Side-chain edits to a minibinder against a YaeQ family protein

The binder covers a surface of its target, a YaeQ family protein, that is built mainly from β-strands and their connecting loops. Methionine and other nonpolar side chains lie there among threonines and acidic residues. The structures and effects described here all come from computation, not from experiment.

Target sequence: MALSATVFKVELGVSDIDHGYYADHTLTVARHPSETDERMVVRLLAFGLRAHRLSDVDGELAFGAGLSTPGVPDLRLADYTGRILEWINVGQPDERALSKAASQADQVLLFPFAAGVATWWRTVRPKVGRLANLSVVQIPHPPVQQLAQTVDRRVSAQVMVMEGLVTMTVGGVDVTFTPEPLE

Starting sequence of the 68-residue binder: SEEEARRAYREAEEMVKHFLKWARKVYSEEIIRQAFERLKKKLGKNPLNAPLIEELERGVKEILEAKQ

Computed backbone of the complex, before any changes:
């Protein structure tokens, strides 16, 4: 239970044309006071980008508490045996947090989005390069900043993916961008 | 196979219906116009999708007129 968290009710439509996934989700998302609206938006985006996996597995895609705590996923895809298929973090964690995640899940997906991603990745990349199950995909910061300004406690949002182009709509503001894999 | 063709058509139909639902609800006119052209091109790769292209065209026209 996230004491003092702000609770957001989000109706999220996902049109993942690249994976043939079309579904609507009613989400209750807790935001801890230390979490920015930007970070919460990227957690919602990550849900939209990975929801198509629910067609492939008998399991659940679930939000964490919205805390940037090492060793805790921000979003988790797990099957009904409790096996973590995808450990998802947003932001720019250090090597120890990434190594721990990689040891506990089939795949680790990381979505850095804030200022300073290039500097952070240059620092971390040499230390995590041997982790075969880590994928890093940058979300451009300006779109995140725009979407964060429109988040409300009750909001409709949409994620559309077509030919690698992502359109996210939150509260009437649309942004379109291409996520950038980092090597 | 005939089963594969039916499955592909059902997926295309779901794509069109889901797009129109959200276009009516939240998408801006700019997003609708851009996505419409890409969806029409994708559907057009298979001539069996002609009825879905017509449904898409009709739905987009109605939505854009309602926004004006």
């Amino acid at each position: 239970m996230a004491l003092s968290a702000t609770v957001f009710k989000v109706e999220l439509g996902v049109s993942d044309i690249d994976h043939g996934y079309y579904a609507d989700h009613t989400l209750t998302v807790a935001r801890h006071p230390s979490e920015t609206d930007e970070r919460m938006v990227v957690r919602l985006l990550a849900f939209g980008l990975r929801a198509h996996r629910l067609s492939d597995v008998d399991g659940e895609l679930a939000f964490g508490a919205g805390l940037s705590t090492p060793g805790v996923p921000d979003l988790r895809l797990a099957d009904y045996t409790g096996r973590i298929l995808e450990w998802i973090n947003v932001g720019q964690p250090d090597e120890r947090a990434l190594s721990k995640a990689a040891s506990q899940a089939d795949q680790v997906l990381l979505f850095p989005f804030a200022a300073g991603v290039a500097t952070w990745w240059r620092t971390v990349r040499p230390k995590v390069g041997r982790l075969a199950n880590l994928s890093v995909v940058q979300i451009p910061h300006p779109p995140v900043q725009q979407l964060a300004q429109t988040v409300d406690r009750r909001v409709s949002a949409q994620v559309m993916v077509m030919e690698g182009l992502v359109t996210m709509t939150v509260g009437g503001v649309d942004v379109t961008f291409t996520p950038e894999p980092l090597e | 196979s005939e089963e594969e063709a039916r499955r592909a058509y059902r997926e295309a139909e779901e794509m069109v219906k889901h797009f129109l639902k959200w276009a009516r609800k939240v998408y801006s006119e700019e997003i609708i116009r851009q996505a419409f052209e890409r969806l029409k091109k994708k559907l057009g790769k298979n001539p069996l999708n002609a009825p879905l292209i017509e449904e898409l065209e009709r739905g987009v026209k109605e939505i854009l007129e309602a926004k004006q």

The binder meets this surface with its first two helices and the loop between them. Each mutant carries one binder edit and is compared with the template, the best design so far, which is initially the starting sequence.

Under p.Val26Leu, predicted affinity for the target goes up. Valine in the binder's loop rests against target Thr169, while leucine keeps that contact and also reaches Ser156 and Ala157. The extra carbon probably lets it cover more of the neighboring surface. This mutant becomes the template.

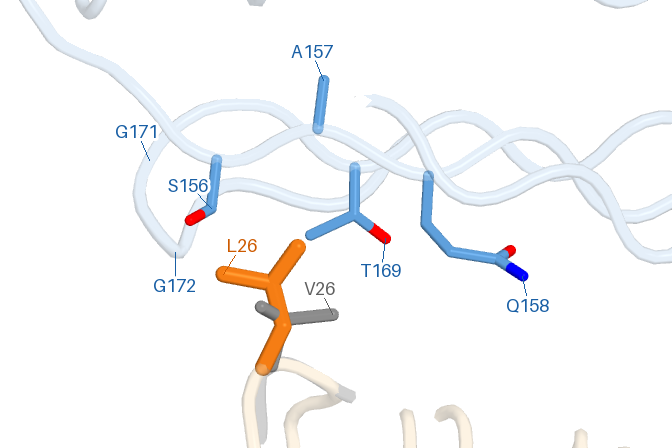
The p.Val26Leu edit, with the old side chain gray, the new one orange, and target residues including Ser156, Ala157 and Thr169 blue. Each close-up shows one of several predicted models, with close polar atoms joined by dashes; the text goes by what most predictions agree on, which may be fewer bonds.

All told, the p.Ala35Gln mutant is predicted to bind about as strongly as the template. In helix 2, glutamine retains alanine's contact with target Met160 and adds a hydrogen bond to target Thr167, while binder Phe19 and Tyr27 also settle against Met160. These additions bring no clear benefit, and the edit is set aside.

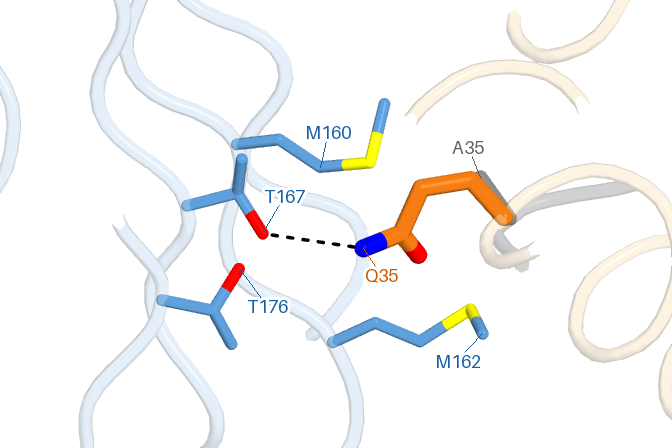
The p.Ala35Gln edit beside target Met160, Met162, Thr167 and Thr176.

After p.Leu26Phe, the modelled affinity is much lower. Phenylalanine still meets target Ser156 but loses leucine's contacts with Ala157 and Thr169. The rigid ring seems to fit this spot less well than a branched aliphatic chain, and Leu26 stays.

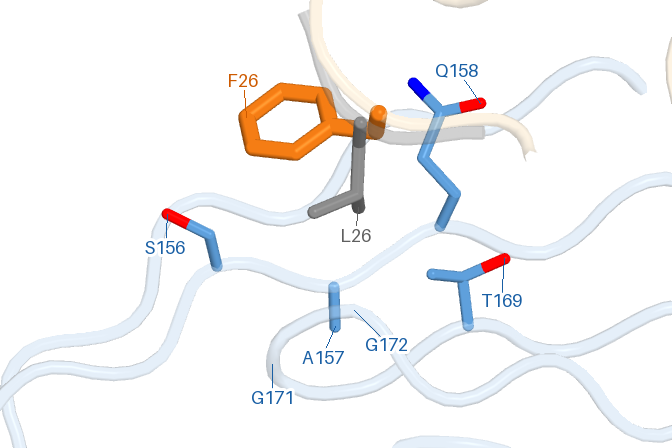
The p.Leu26Phe edit near target Ser156, Ala157 and Thr169.

For the binder in complex with the target, p.Ile31Lys is predicted to reduce affinity greatly. Isoleucine in helix 2 lies against target Thr167 and Asp174, whereas lysine lies along Asp174, Val175 and Thr176. The binder shifts, with helix 1 losing contacts at target Tyr22 and Val14 and gaining others at Met160 and Thr167. A long, charged chain may be a poor substitute for compact nonpolar packing here, and the template is unchanged.

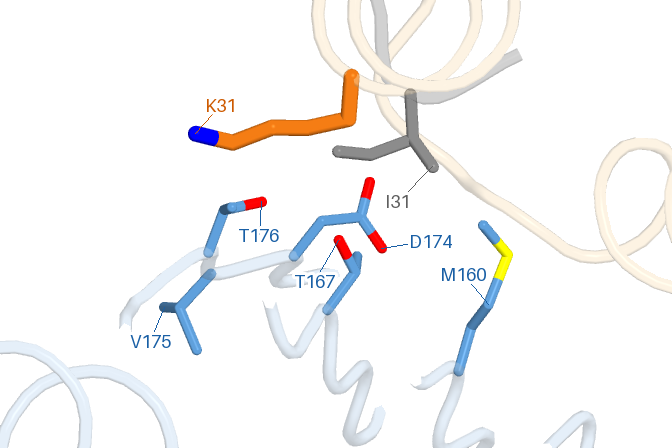
The p.Ile31Lys edit with target Thr167, Asp174, Val175 and Thr176.

The computed verdict on p.Tyr27Asn is strongly beneficial. Tyrosine in the binder's loop touches and hydrogen-bonds to target Gln158. Asparagine instead sits against target Gly172 and Asp174, bonding to the backbone of the former and, through both its side chain and backbone, to the latter. Its short amide appears well suited to close polar pairing with this part of the target.

The binder shifts here too: its Trp22 gains target Met160 and Thr167, and its Lys25 gains Gln158, while helix 1 gives up contacts at target Tyr22 and Val14. Much of this also happens with p.Ile31Lys, so the new hydrogen bonds are a likelier source of the gain than the movement alone. Asn27 joins Leu26 in the template.

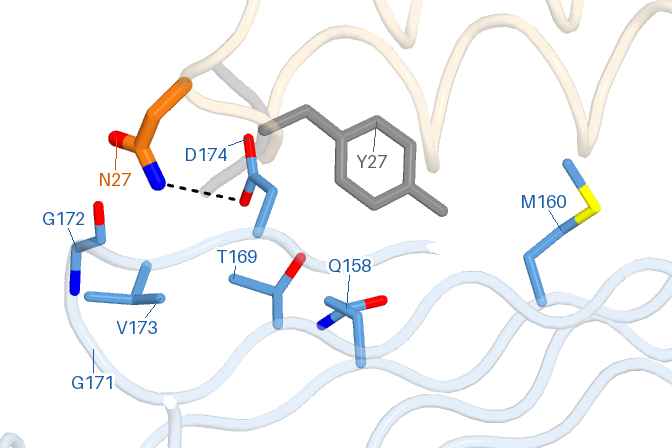
The p.Tyr27Asn edit among target Gln158, Gly171, Gly172 and Asp174.

Under p.Arg38Ala, predicted affinity falls sharply. Arginine in helix 2 lies across target Met162 and Leu165, forms a salt bridge with Glu163 and hydrogen-bonds to that residue's backbone. Alanine only grazes Met162. Binder Lys42 takes up a salt bridge to Glu163, but this apparently cannot replace arginine's combination of packing and polar bonding. Arg38 is retained.

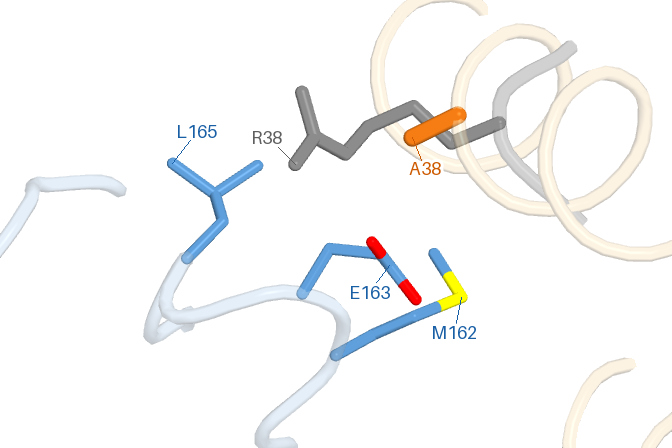
The p.Arg38Ala edit opposite target Met162, Glu163 and Leu165.

Overall, the p.Glu14Tyr mutant is expected to bind more weakly. At this helix 1 position, neither side chain does more than brush target Tyr22, so local contacts do not explain the result. Farther away, the salt bridge to target Glu163 passes from binder Arg38 to Lys42, and binder Asn27 loses its packing against target Asp174. The edit is dropped.

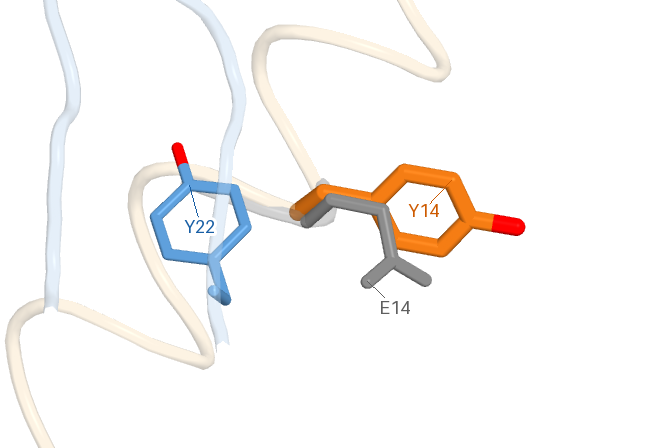
The p.Glu14Tyr edit and target Tyr22.

After p.Ala35Ile, the computed affinity is lower. Alanine makes only marginal contact with target Met160 and Met162. Isoleucine meets target Leu165 instead, and binder Arg38 loses its hydrogen bond to the backbone of target Glu163. Branching close to the helix may disturb the arginine one turn away. The template keeps alanine.

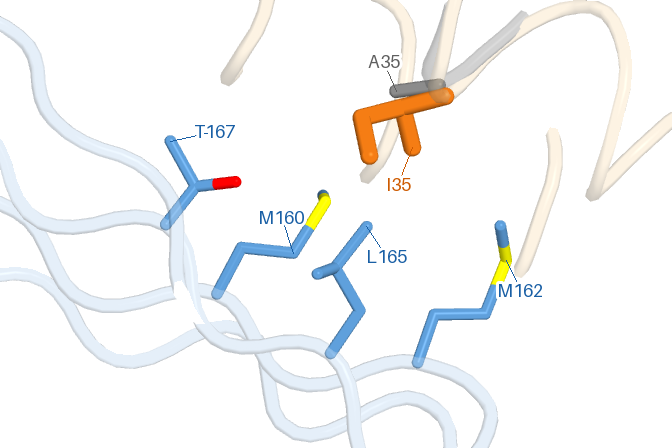
The p.Ala35Ile edit with target Met160, Met162 and Leu165.

In the modelled complex, p.Phe19Leu is an affinity-reducing change. Phenylalanine in helix 1 skims target Ile17, Met160 and Met162, and leucine makes firmer contact with Met160. However, binder Asn27 loses packing and a hydrogen bond at target Asp174. The ring may help by supporting the binder's own shape, and it is kept.

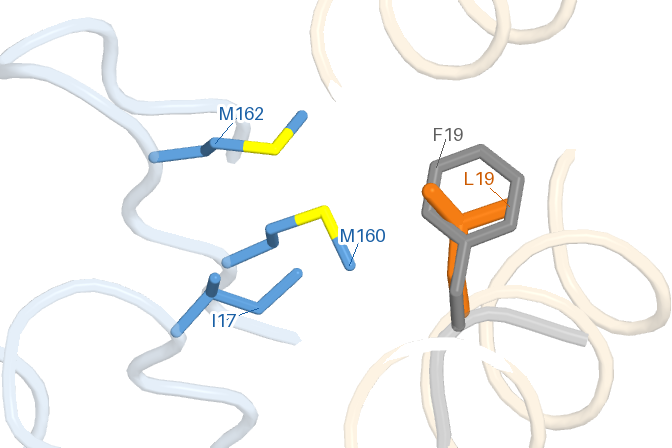
The p.Phe19Leu edit near target Ile17, Met160 and Met162.

For p.Leu39Trp, the predicted effect is strongly detrimental. Leucine in helix 2 rests on target Met162. Tryptophan keeps this contact and reaches target Ile17, but binder Ile31 parts from target Thr176. The large indole may prop the helix out of position, outweighing the added contact. Leu39 remains.

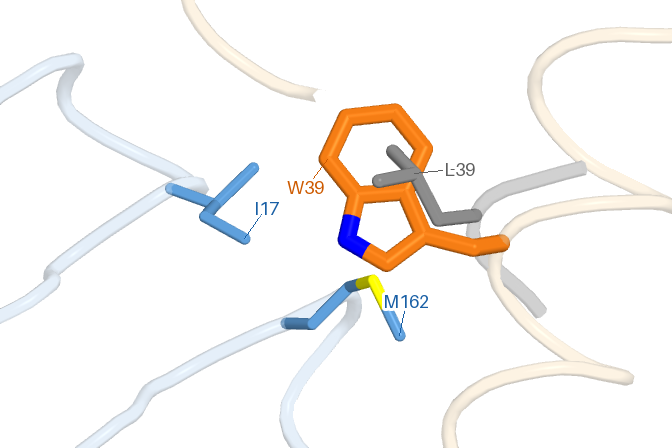
The p.Leu39Trp edit beside target Ile17 and Met162.

Under p.Lys42Gln, expected affinity drops steeply. Lysine, farther along helix 2, lies just within reach of target Ile17 and Glu163, and glutamine is similarly loose against Met162 and Glu163. Such faint contacts do not account for so large an effect, although losing a positive charge near the acidic Glu163 is a plausible cause. The lysine is kept.

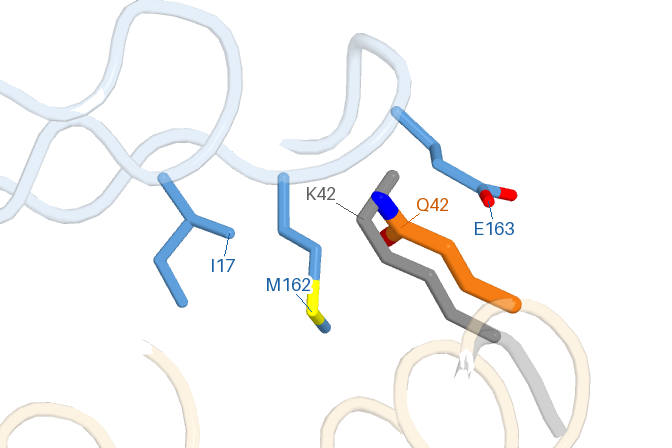
The p.Lys42Gln edit with target Ile17, Met162 and Glu163.

On balance, the p.Met15Leu mutant is predicted to bind more weakly. Both side chains contact target Ile17 from helix 1. Elsewhere, the backbone of binder Trp22 gains a hydrogen bond to target Gln158, and binder Ile31 loses target Thr176. The contacts offer no clear explanation, though flexible methionine may adapt better to the space. The edit is not adopted.

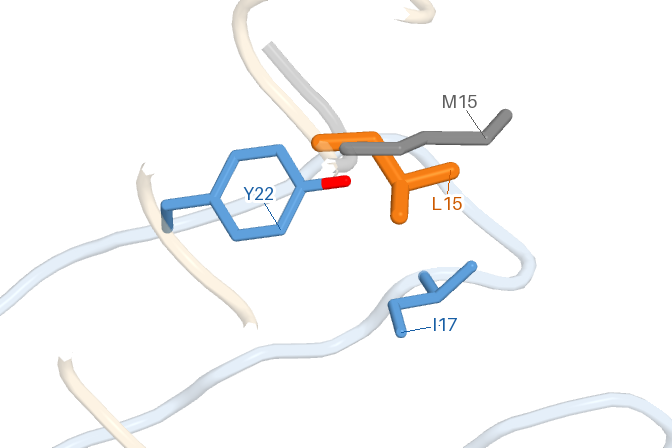
The p.Met15Leu edit near target Ile17 and Tyr22.

After p.Ala35Gln, now made on the template carrying Asn27, predicted affinity is higher. Glutamine lies against target Met160 and Met162, which alanine scarcely reaches. Binder Arg38 gives up packing on Met162 and moves its hydrogen bond from the backbone of target Glu163 to that of Met162. Binder Lys42 pairs with Glu163, and Asn27 adds a bond to the backbone of target Gly171, although Ile31 loses target Val175.

The same edit is neutral before Asn27 is introduced, which suggests that its value depends on the binder's shifted position. Unlike isoleucine, glutamine offers length without branching near the helix. Gln35 enters the template.

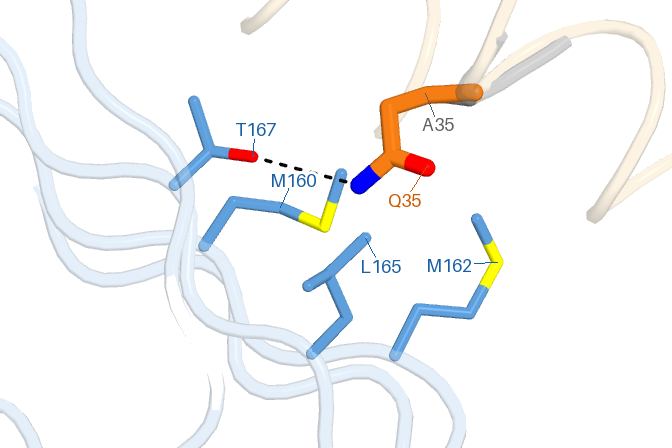
The p.Ala35Gln edit among target Met160, Met162, Leu165 and Thr167.

Within the computed complex, p.Arg38Tyr reduces affinity substantially. Tyrosine preserves the contact with target Leu165 but lacks arginine's hydrogen bond to the Met162 backbone, and new helix 1 contacts with target Gln158 and Met160 do not compensate. Together with the alanine result, this suggests that charge and hydrogen bonding matter here beyond bulk. Arginine stays.

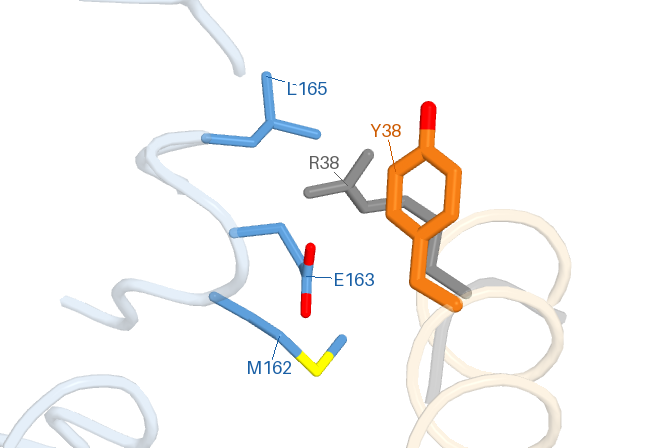
The p.Arg38Tyr edit opposite target Met162, Glu163 and Leu165.

The modelled verdict on p.Trp22Leu is inconsequential. Tryptophan in helix 1 covers target Met160 and Thr167, whereas leucine covers Gln158 and Met160. Binder Phe19, Leu26 and Ile31 gain packing, while Asn27 loses its bond to target Gly171. These changes may roughly cancel, and the template keeps tryptophan.

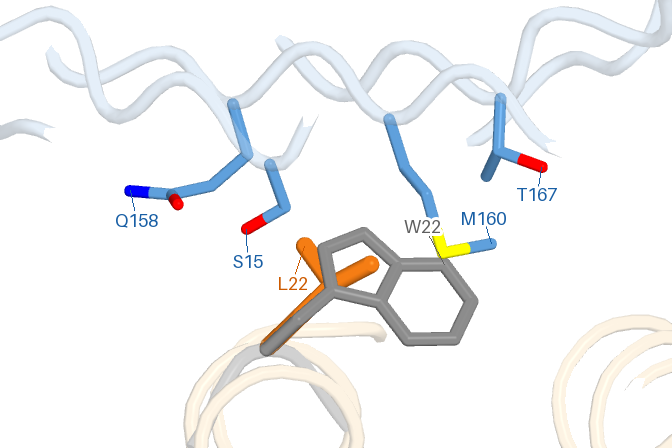
The p.Trp22Leu edit with target Ser15, Gln158, Met160 and Thr167.

Under p.Gln34Tyr, predicted affinity holds about steady. Glutamine at this helix 2 position has no lasting contact with the target, while tyrosine reaches target Leu165. The added packing may be offset by losses between binder Ser28 and target Asp174, and between binder Ile31 and target Thr176. The edit is not carried forward.

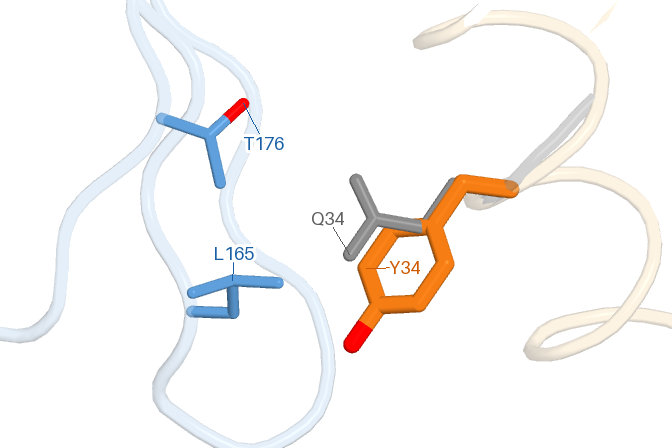
The p.Gln34Tyr edit beside target Leu165 and Thr176.

All told, the p.Leu26Ile mutant is expected to bind much as the template does. Leucine now rests on target Thr167 and Asp174, and isoleucine keeps only the Asp174 contact, while binder Lys25 gains a salt bridge with target Asp24. The loop seems to accept either isomer, and leucine is retained.

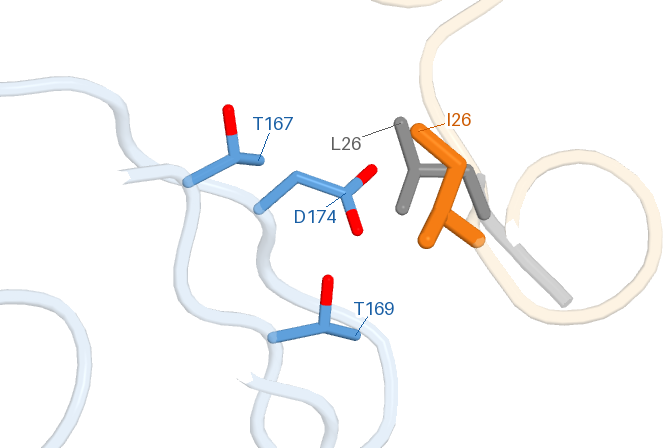
The p.Leu26Ile edit near target Thr167, Thr169 and Asp174.

After p.Phe19Met, the modelled affinity is lower. Like leucine at this position, methionine presses against target Met160, where phenylalanine makes only light contact. The interface contacts do not explain the loss, but both results fit a structural role for the aromatic ring within the binder. Phe19 stays.

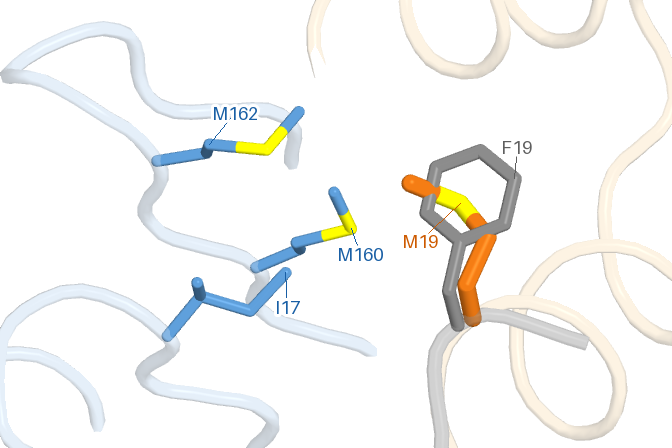
The p.Phe19Met edit with target Ile17, Met160 and Met162.

The best design overall carries p.Val26Leu, p.Tyr27Asn and p.Ala35Gln. It is predicted to bind far better than the starting design, and its interface is modelled with confidence.

Final sequence: SEEEARRAYREAEEMVKHFLKWARKLNSEEIIRQQFERLKKKLGKNPLNAPLIEELERGVKEILEAKQ

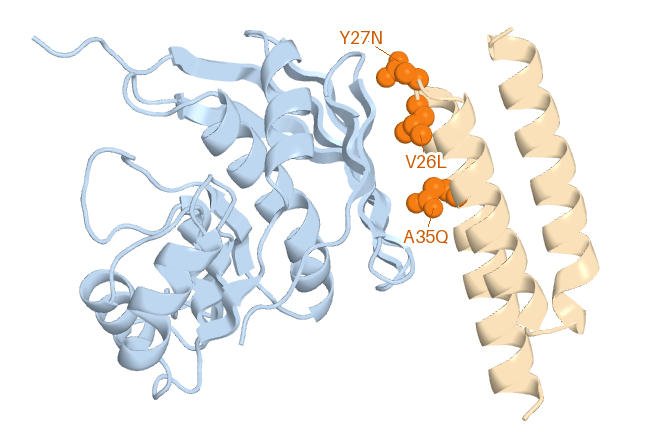
The whole final complex, with the target pale blue, the binder pale orange, and side chains that differ from the start as orange spheres.

Against this target, the predictions favor a binder loop that hydrogen-bonds closely to target Gly171, Gly172 and Asp174. Binder Asn27 supplies most of this bonding, helped by the backbone of Ser28. On either side, they favor medium-sized aliphatic residues: leucine or isoleucine at binder position 26, and isoleucine at 31.

Over target Met160 and Met162, the favored binder residues are leucine at 39, tryptophan or leucine at 22, and glutamine at 35 once Asn27 is present. Near target Glu163, the long, positively charged Arg38 and Lys42 of the binder are both strongly preferred. Helix 1 completes the interface, with Met15 on target Ile17, His18 on target Tyr22, Lys21 paired with target Asp24 and Lys25 on target Gln158, although the last three binder positions are untested.

The predictions disfavor large rings at binder positions 26 and 39, lysine at 31, isoleucine at 35, and removal of the positive charge at 38 or 42. They also favor keeping binder Glu14, Met15 and Phe19, whose modest contacts understate the predicted cost of replacing them.